The target is an S24/S26 family peptidase from an unclassified Pseudarthrobacter.

Target sequence: MIMFARVSTYRPGPGSSGAPSDETVKRVLGLPGCLGIYYLLGKDNKSLSITLWGDEEALAGSKQQADKIRAETSAEQHMQILGVEEFEVLTQQLAD

Starting minibinder sequence: SEQAEEADAALERLHEEAVAIDMSDLSPEEKLKKAKALEKKIQEAAKGMDPEHKEQAGALLAYVSVLQEKLEEEIEEEARQ

Here is the predicted structure of the unmutated complex.
Amino acid sequence: MIMFARVSTYRPGPGSSGAPSDETVKRVLGLPGCLGIYYLLGKDNKSLSITLWGDEEALAGSKQQADKIRAETSAEQHMQILGVEEFEVLTQQLAD
Amino acid sequence: SEQAEEADAALERLHEEAVAIDMSDLSPEEKLKKAKALEKKIQEAAKGMDPEHKEQAGALLAYVSVLQEKLEEEIEEEARQ
């Protein structure tokens, strides 16, 4: 069950594809308690990553490694990190 | 606010400086020198910022640290050749 999310906001830089590499996705999904990732490209030169976590301990325990992955990914793609916010998930539903 | 807009502009410009160093034709040694100077510039700029923009400055410092680590590896590798 997904209970928490970390949302990171970026401004893509020159040459950014707008999507993380397969390697970056594997690293994030390998963090203990990570349940998934969405990476979103917006129209106003902004992108978001949303990582999903099963409990607050997993969310908190991942912070150091997530910060490192974010710094490395942003350096590789020349993205500016605009913010990192954490949320409790109140509703989760995907259509069948 | 005008103060928040100034912080946004400053952080954007500092990030552009970091990208310019990374993409330049300078030697790894010169890039590392510039990256270390930029680190101090970011730290100084952050002192006057609100907590939200200080957090953004911290993220930019992490970016510059990754750049420095890459450059240090390049310098060490060249020294072995």

Every structure and outcome here is a computational model's prediction, not a laboratory measurement.

## Candidate 1: A62I

The substitution A62I, in helix 3 of the binder, ranks worse than the starting design, which remains the baseline. The alanine only grazes target A71, on a target helix. With isoleucine the model cannot place the binder with confidence, so there are no new contacts to interpret. One possibility is that a bulky, branched side chain does not fit where the two helices approach each other.

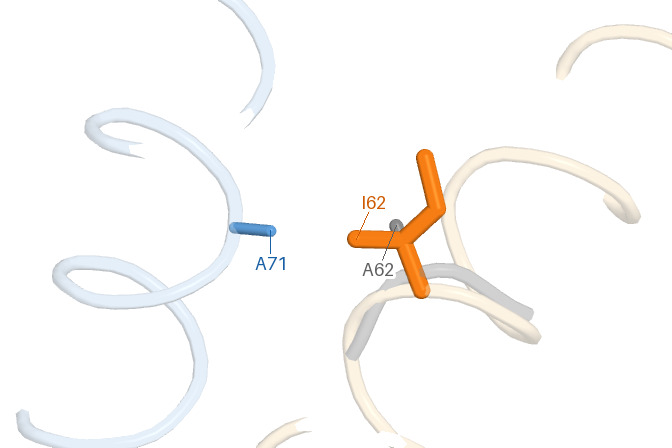
A62I beside target A71, with the old side chain in gray, the new one in orange and target residues in blue. These views use one predicted model apiece and draw its polar contacts as dashes; some don't hold up in repeat predictions, and the text doesn't count them.

## Candidate 2: E55Y

E55Y, also in helix 3, leaves the ranking about the same. The glutamate makes only marginal contact with target V84, whereas the tyrosine lies against I81, G83 and V84 on a target strand. An aromatic ring suits such a nonpolar surface, but added contact does not automatically improve a design. The substitution is not kept.

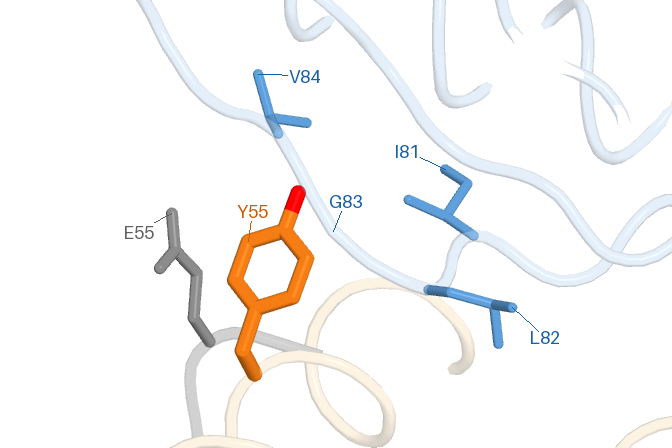
E55Y with target I81, L82, G83 and V84.

## Candidate 3: A59Y

One helical turn along, A59Y is a predicted gain and becomes the baseline. Alanine reaches only target I81, while tyrosine extends over G83 and V84 as well. The ring probably helps by burying more of the strand's nonpolar face. Tyrosine at binder position 55 meets the same residues without benefit, which suggests that the ring's placement matters as well as its partners.

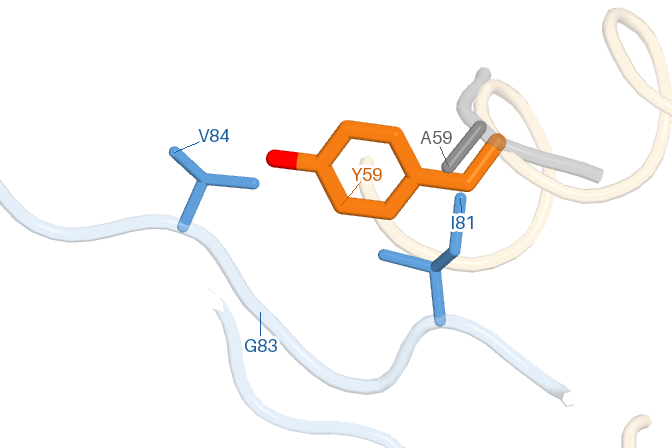
A59Y with target I81, G83 and V84.

## Candidate 4: H15D and A18M

Together, H15D and A18M in helix 1 bring a large predicted loss, and neither is carried forward. In the baseline, binder H15 hydrogen-bonds to the backbone of target M79 and rests against M79 and Q80, while binder A18 has no consistent contact. The new design has no reliably modelled position on the target. It is tempting to blame the residue that had the contacts, but this pair cannot tell us which substitution is responsible.

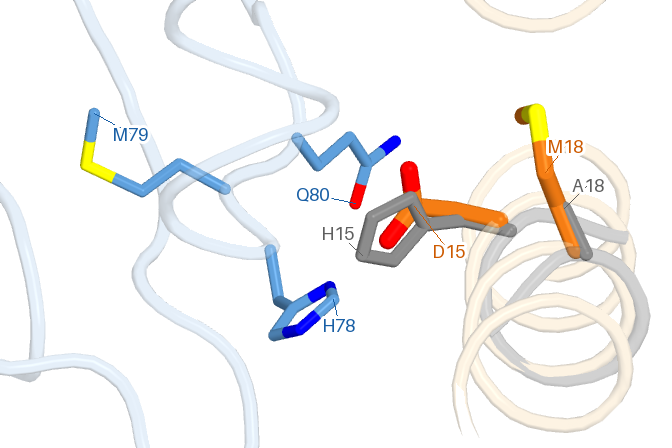
H15D and A18M with target H78, M79 and Q80.

## Candidate 5: Q56N and Y63K

With Q56N and Y63K, both in helix 3, predicted affinity increases, and the pair enters the baseline. The shorter asparagine keeps the hydrogen bond to the backbone of target L82 but gives up glutamine's packing there. Binder Y63 sits against target S74 and A75. Lysine retains those partners, adds target A71 and I81, and hydrogen-bonds to the backbone of M79.

Lysine can do both jobs because a flexible hydrocarbon chain carries its charged, hydrogen-donating tip. Meanwhile, binder H15 loses its own bond to target M79, and binder Y59 loses contact with target G83. The gain belongs to the pair, since neither substitution is tested alone here.

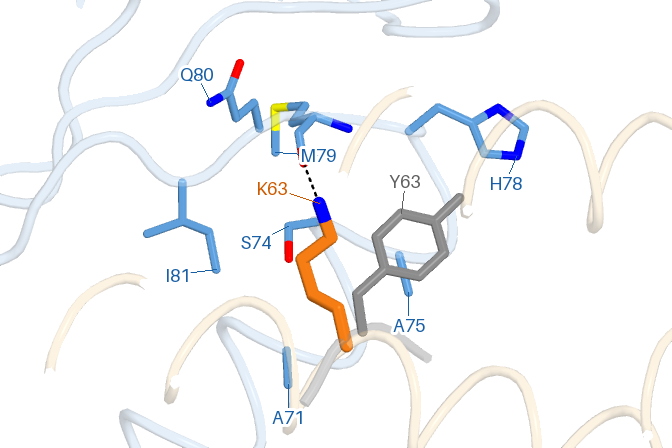
Y63K among target A71, S74, A75, M79 and I81.

## Candidate 6: N56Q

Restoring glutamine with N56Q is expected to hurt, so asparagine stays. Both amides hydrogen-bond to the backbone of target L82. Glutamine also packs against that residue, and binder Y59 regains target G83, so the amount of contact does not explain the loss. This reversal does isolate a preference for asparagine in the current baseline, perhaps because a shorter side chain gives up less freedom in forming the bond.

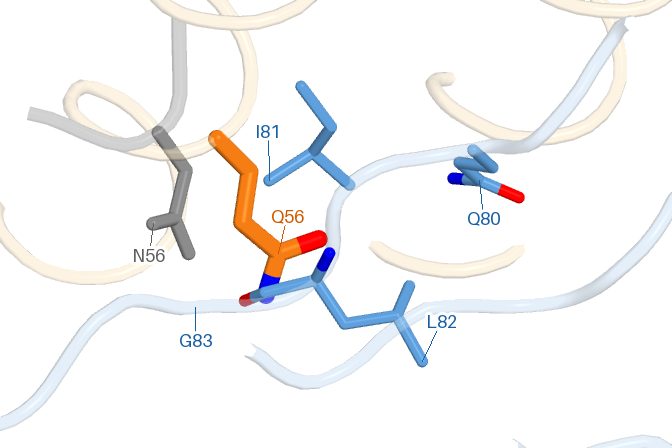
N56Q beside target Q80, I81, L82 and G83.

## Candidate 7: D22T and A62E

Combining D22T in helix 1 with A62E in helix 3 ranks far worse, and the baseline stands. Binder D22 normally hydrogen-bonds to H78 in a target loop, and binder A62 just brushes target A71. The altered complex is too uncertain for its contacts to be read. Threonine may be a poorer partner for the histidine, or glutamate may be too large at position 62, as suspected for isoleucine.

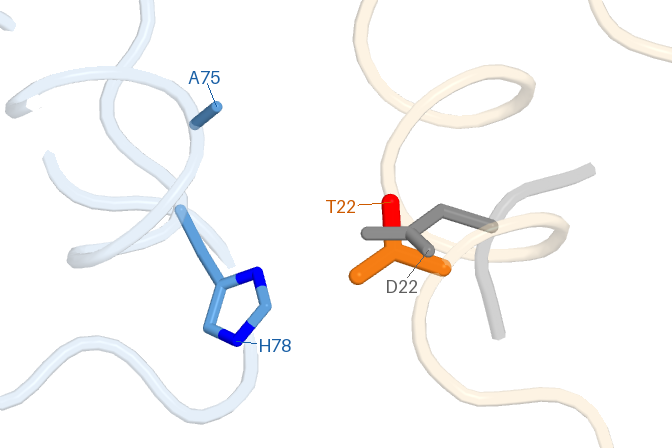
D22T near target A75 and H78.

## Candidate 8: Y59H and V66L

The helix 3 pair Y59H and V66L is far inferior by the score and is dropped. Histidine meets target I81 and V84 just as tyrosine does, though with a smaller, more polar ring. Binder V66 nestles against A71, E72 and A75 on the target helix, and leucine, despite being longer, loses A75. Poorer coverage of the strand and a poorer fit to the helix are both plausible causes.

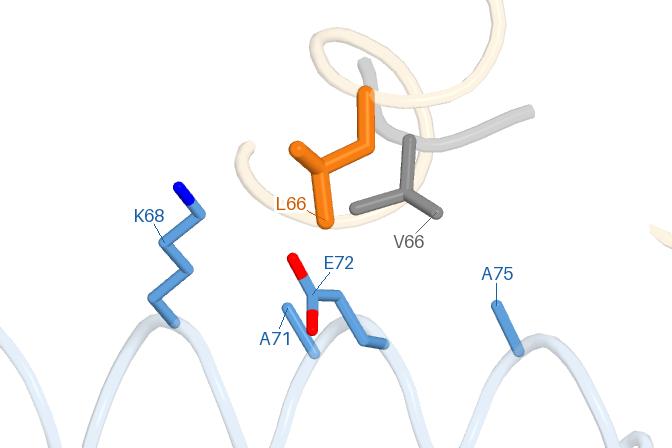
V66L with target K68, A71, E72 and A75.

## Candidate 9: E12K and N56P

When E12K in helix 1 joins N56P in helix 3, predicted affinity decreases sharply, leaving the baseline unchanged. Binder E12 forms a salt bridge with target R11. Lysine still lies against that arginine but now shares its charge. Proline has no side-chain amide to bond with the backbone of target L82, and only skims I81 and L82; it also tends to distort helices. Either substitution could be costly, and renewed contact between binder Y59 and target G83 does not compensate.

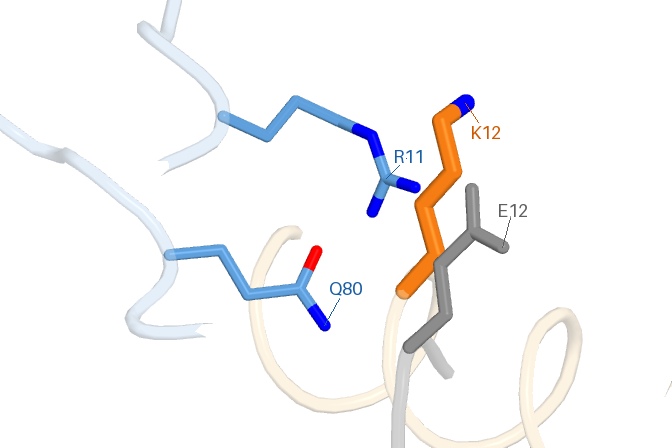
E12K beside target R11 and Q80.

## Candidate 10: L11V

L11V, in helix 1, produces a large predicted loss, so leucine is retained. Both side chains make only glancing contact with target Q80, which explains little. Over in helix 3, however, binder N56 loses its hydrogen bond to the backbone of target L82. Leucine may help hold the binder's helices in position, a role that valine, shorter and less suited to helices, could fill poorly.

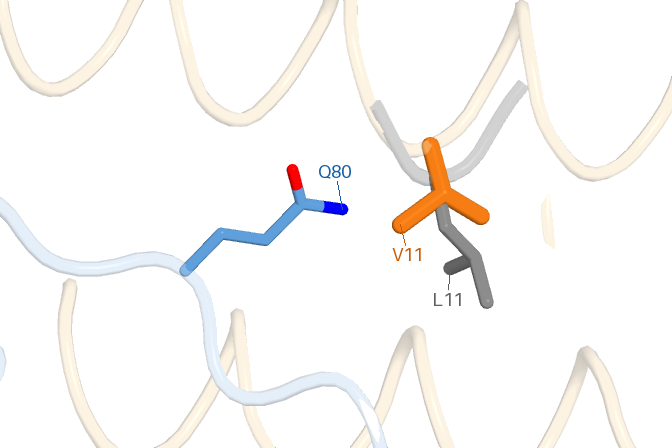
L11V near target Q80.

## Candidate 11: E12L

E12L in helix 1 is predicted to be roughly neutral and is not adopted. The salt bridge to target R11 disappears, leaving leucine in faint contact with R11 and Q80. The bridge therefore seems dispensable in this baseline. Exposed charge pairs often contribute little, because each partner also interacts well with water.

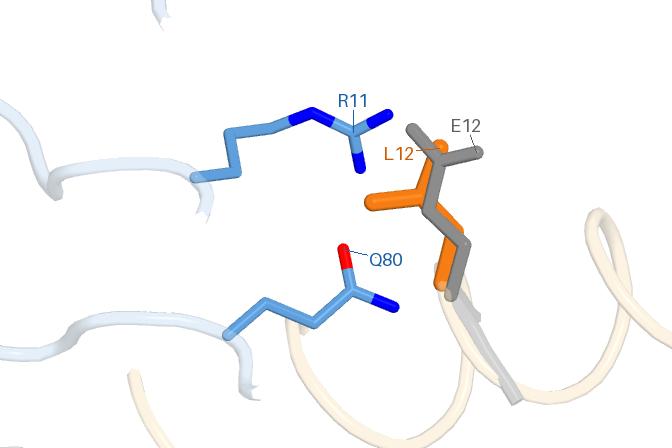
E12L beside target R11 and Q80.

## Candidate 12: E12S and K63Y

Pairing E12S in helix 1 with K63Y in helix 3 ranks worse, and both are discarded. Serine replaces the salt bridge to target R11 with a hydrogen bond. Tyrosine keeps target S74 and A75 and adds H78, but gives up A71, I81 and the bond to the M79 backbone, which binder H15 takes up again. Since leucine is tolerated at position 12, the tyrosine is the likelier cause, although serine is not tested separately.

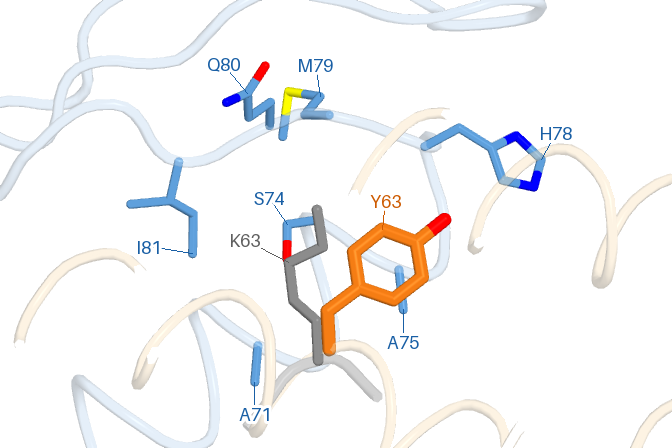
K63Y among target A71, S74, A75, H78, M79 and I81.

## Candidate 13: E55Y and A62I

Made together in helix 3, E55Y and A62I are expected to hurt greatly, and the baseline holds. Binder E55 and A62 only lightly touch target V84 and A71, respectively, and after the substitutions the model finds no dependable arrangement of the complex. The earlier single substitutions point toward isoleucine as the problem. Every candidate that enlarges A62 has left the binder's placement uncertain, suggesting a need for a small residue there.

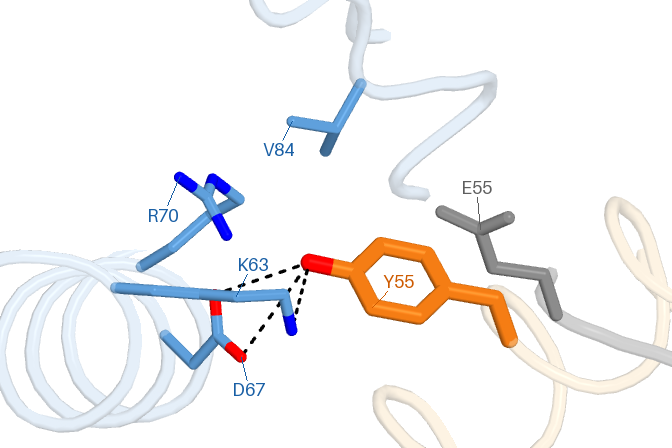
E55Y with the target's K63, D67, R70 and V84.

## Candidate 14: H15D

On its own, H15D in helix 1 is superior by the score and joins the baseline. Histidine, already without its backbone hydrogen bond, leans on target M79 and Q80. Aspartate keeps only Q80, while binder V19 gains contact with P14 in a target loop. The smaller side chain may let helix 1 settle differently.

The same substitution is part of a large predicted loss in candidate 4. That design also contains A18M and precedes Q56N and Y63K, so either the accompanying substitution or the background could account for the difference.

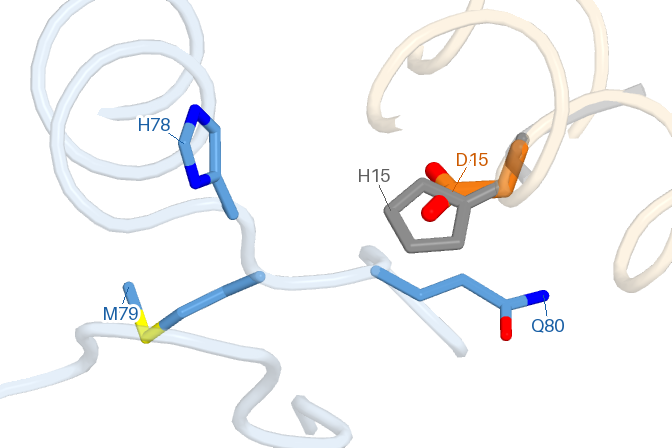
H15D with target H78, M79 and Q80.

## Candidate 15: V19A and V66K

V19A in helix 1 and V66K in helix 3 together rank far worse and are set aside. Alanine keeps valine's contact with target H78 but loses P14. Lysine still lies along target A71 and E72 and gains a salt bridge to E72, yet it loses A75 and brings its positive charge close to target K68. The bridge between binder E12 and target R11 also disappears. Lost packing and charge repulsion may outweigh the new attraction.

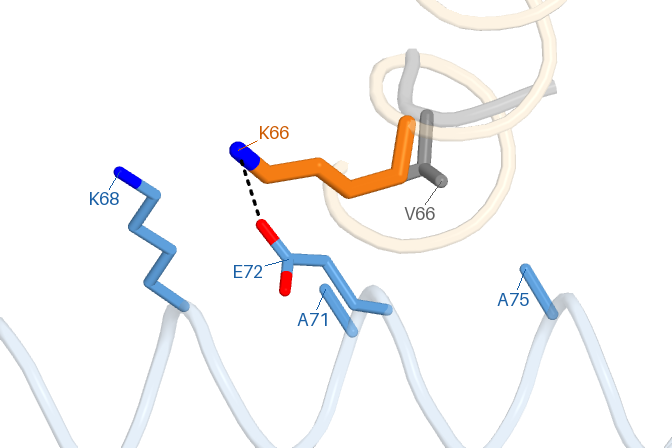
V66K with target K68, A71, E72 and A75.

## Candidate 16: M23Q and K63R

M23Q in helix 1 plus K63R in helix 3 is a predicted loss, so neither is kept. Methionine covers target P14 and H78, whereas glutamine contacts only H78, adding a hydrogen bond to it. Binder V19 also loses target P14. Arginine stays against target S74 and A75 but lacks lysine's bond to the M79 backbone, and binder Y59 regains target G83. Uncovering the nonpolar proline may be costly, as may carrying a bulky charged group without that backbone bond.

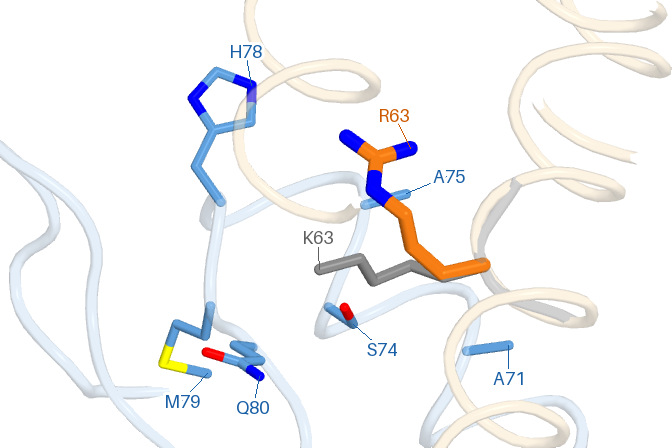
K63R among target A71, S74, A75, H78, M79 and Q80.

## Candidate 17: E16D and K63V

With E16D in helix 1 and K63V in helix 3, predicted affinity increases, and both enter the baseline. Neither acidic residue at binder position 16 makes lasting contact with the target. Valine keeps target A75 but gives up S74 and the bond to the M79 backbone, while binder E12 gains packing against target R11.

These contacts do not readily explain the gain. A compact nonpolar side chain may avoid the cost of partly burying a charge, or aspartate may act indirectly through helix 1. The two effects cannot be separated.

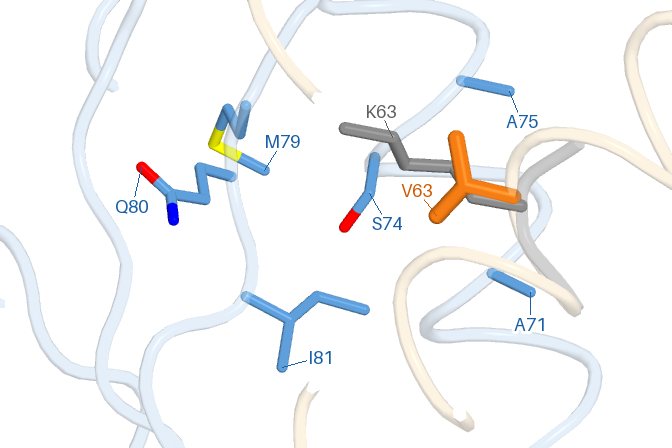
K63V among target A71, S74, A75, M79, Q80 and I81.

## What the predictions favor

Candidate 17 is the best design overall, carrying H15D, E16D, Q56N, A59Y and Y63V relative to the start. It ranks far better than the starting design, and its interface is predicted with confidence.

Final sequence: SEQAEEADAALERLDDEAVAIDMSDLSPEEKLKKAKALEKKIQEAAKGMDPEHKENAGYLLAVVSVLQEKLEEEIEEEARQ

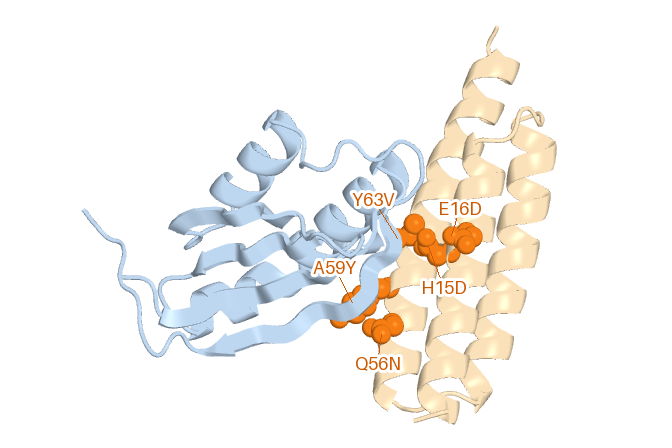
The final complex, with the target in pale blue, the binder in pale orange and side chains that differ from the start as orange spheres.

Along the target strand, the predictions favor tyrosine at binder position 59, covering target I81 and V84, and asparagine at 56, bonding to the backbone of target L82. Single substitutions support both. Against the target helix, the best design uses compact nonpolar residues: binder V63 on target A75, and binder V66 on target A71, E72 and A75. That evidence comes from paired substitutions, and lysine at 63 also features in a predicted gain.

In binder helix 1, aspartate is favored at 15 beside target Q80, at least in the later background. Binder V19 and M23 supply nonpolar contact with target H78, with M23 also reaching target P14, and binder D22 hydrogen-bonds to the same histidine. Binder E12 pairs with target R11, though leucine there ranks similarly.

The predictions argue against enlarging binder A62 or shortening L11 to valine, even though both make little direct contact. Proline at 56, lysine at 12 or 66, histidine at 59 and leucine at 66 also deserve caution, although each appears only as half of a pair with a large predicted loss.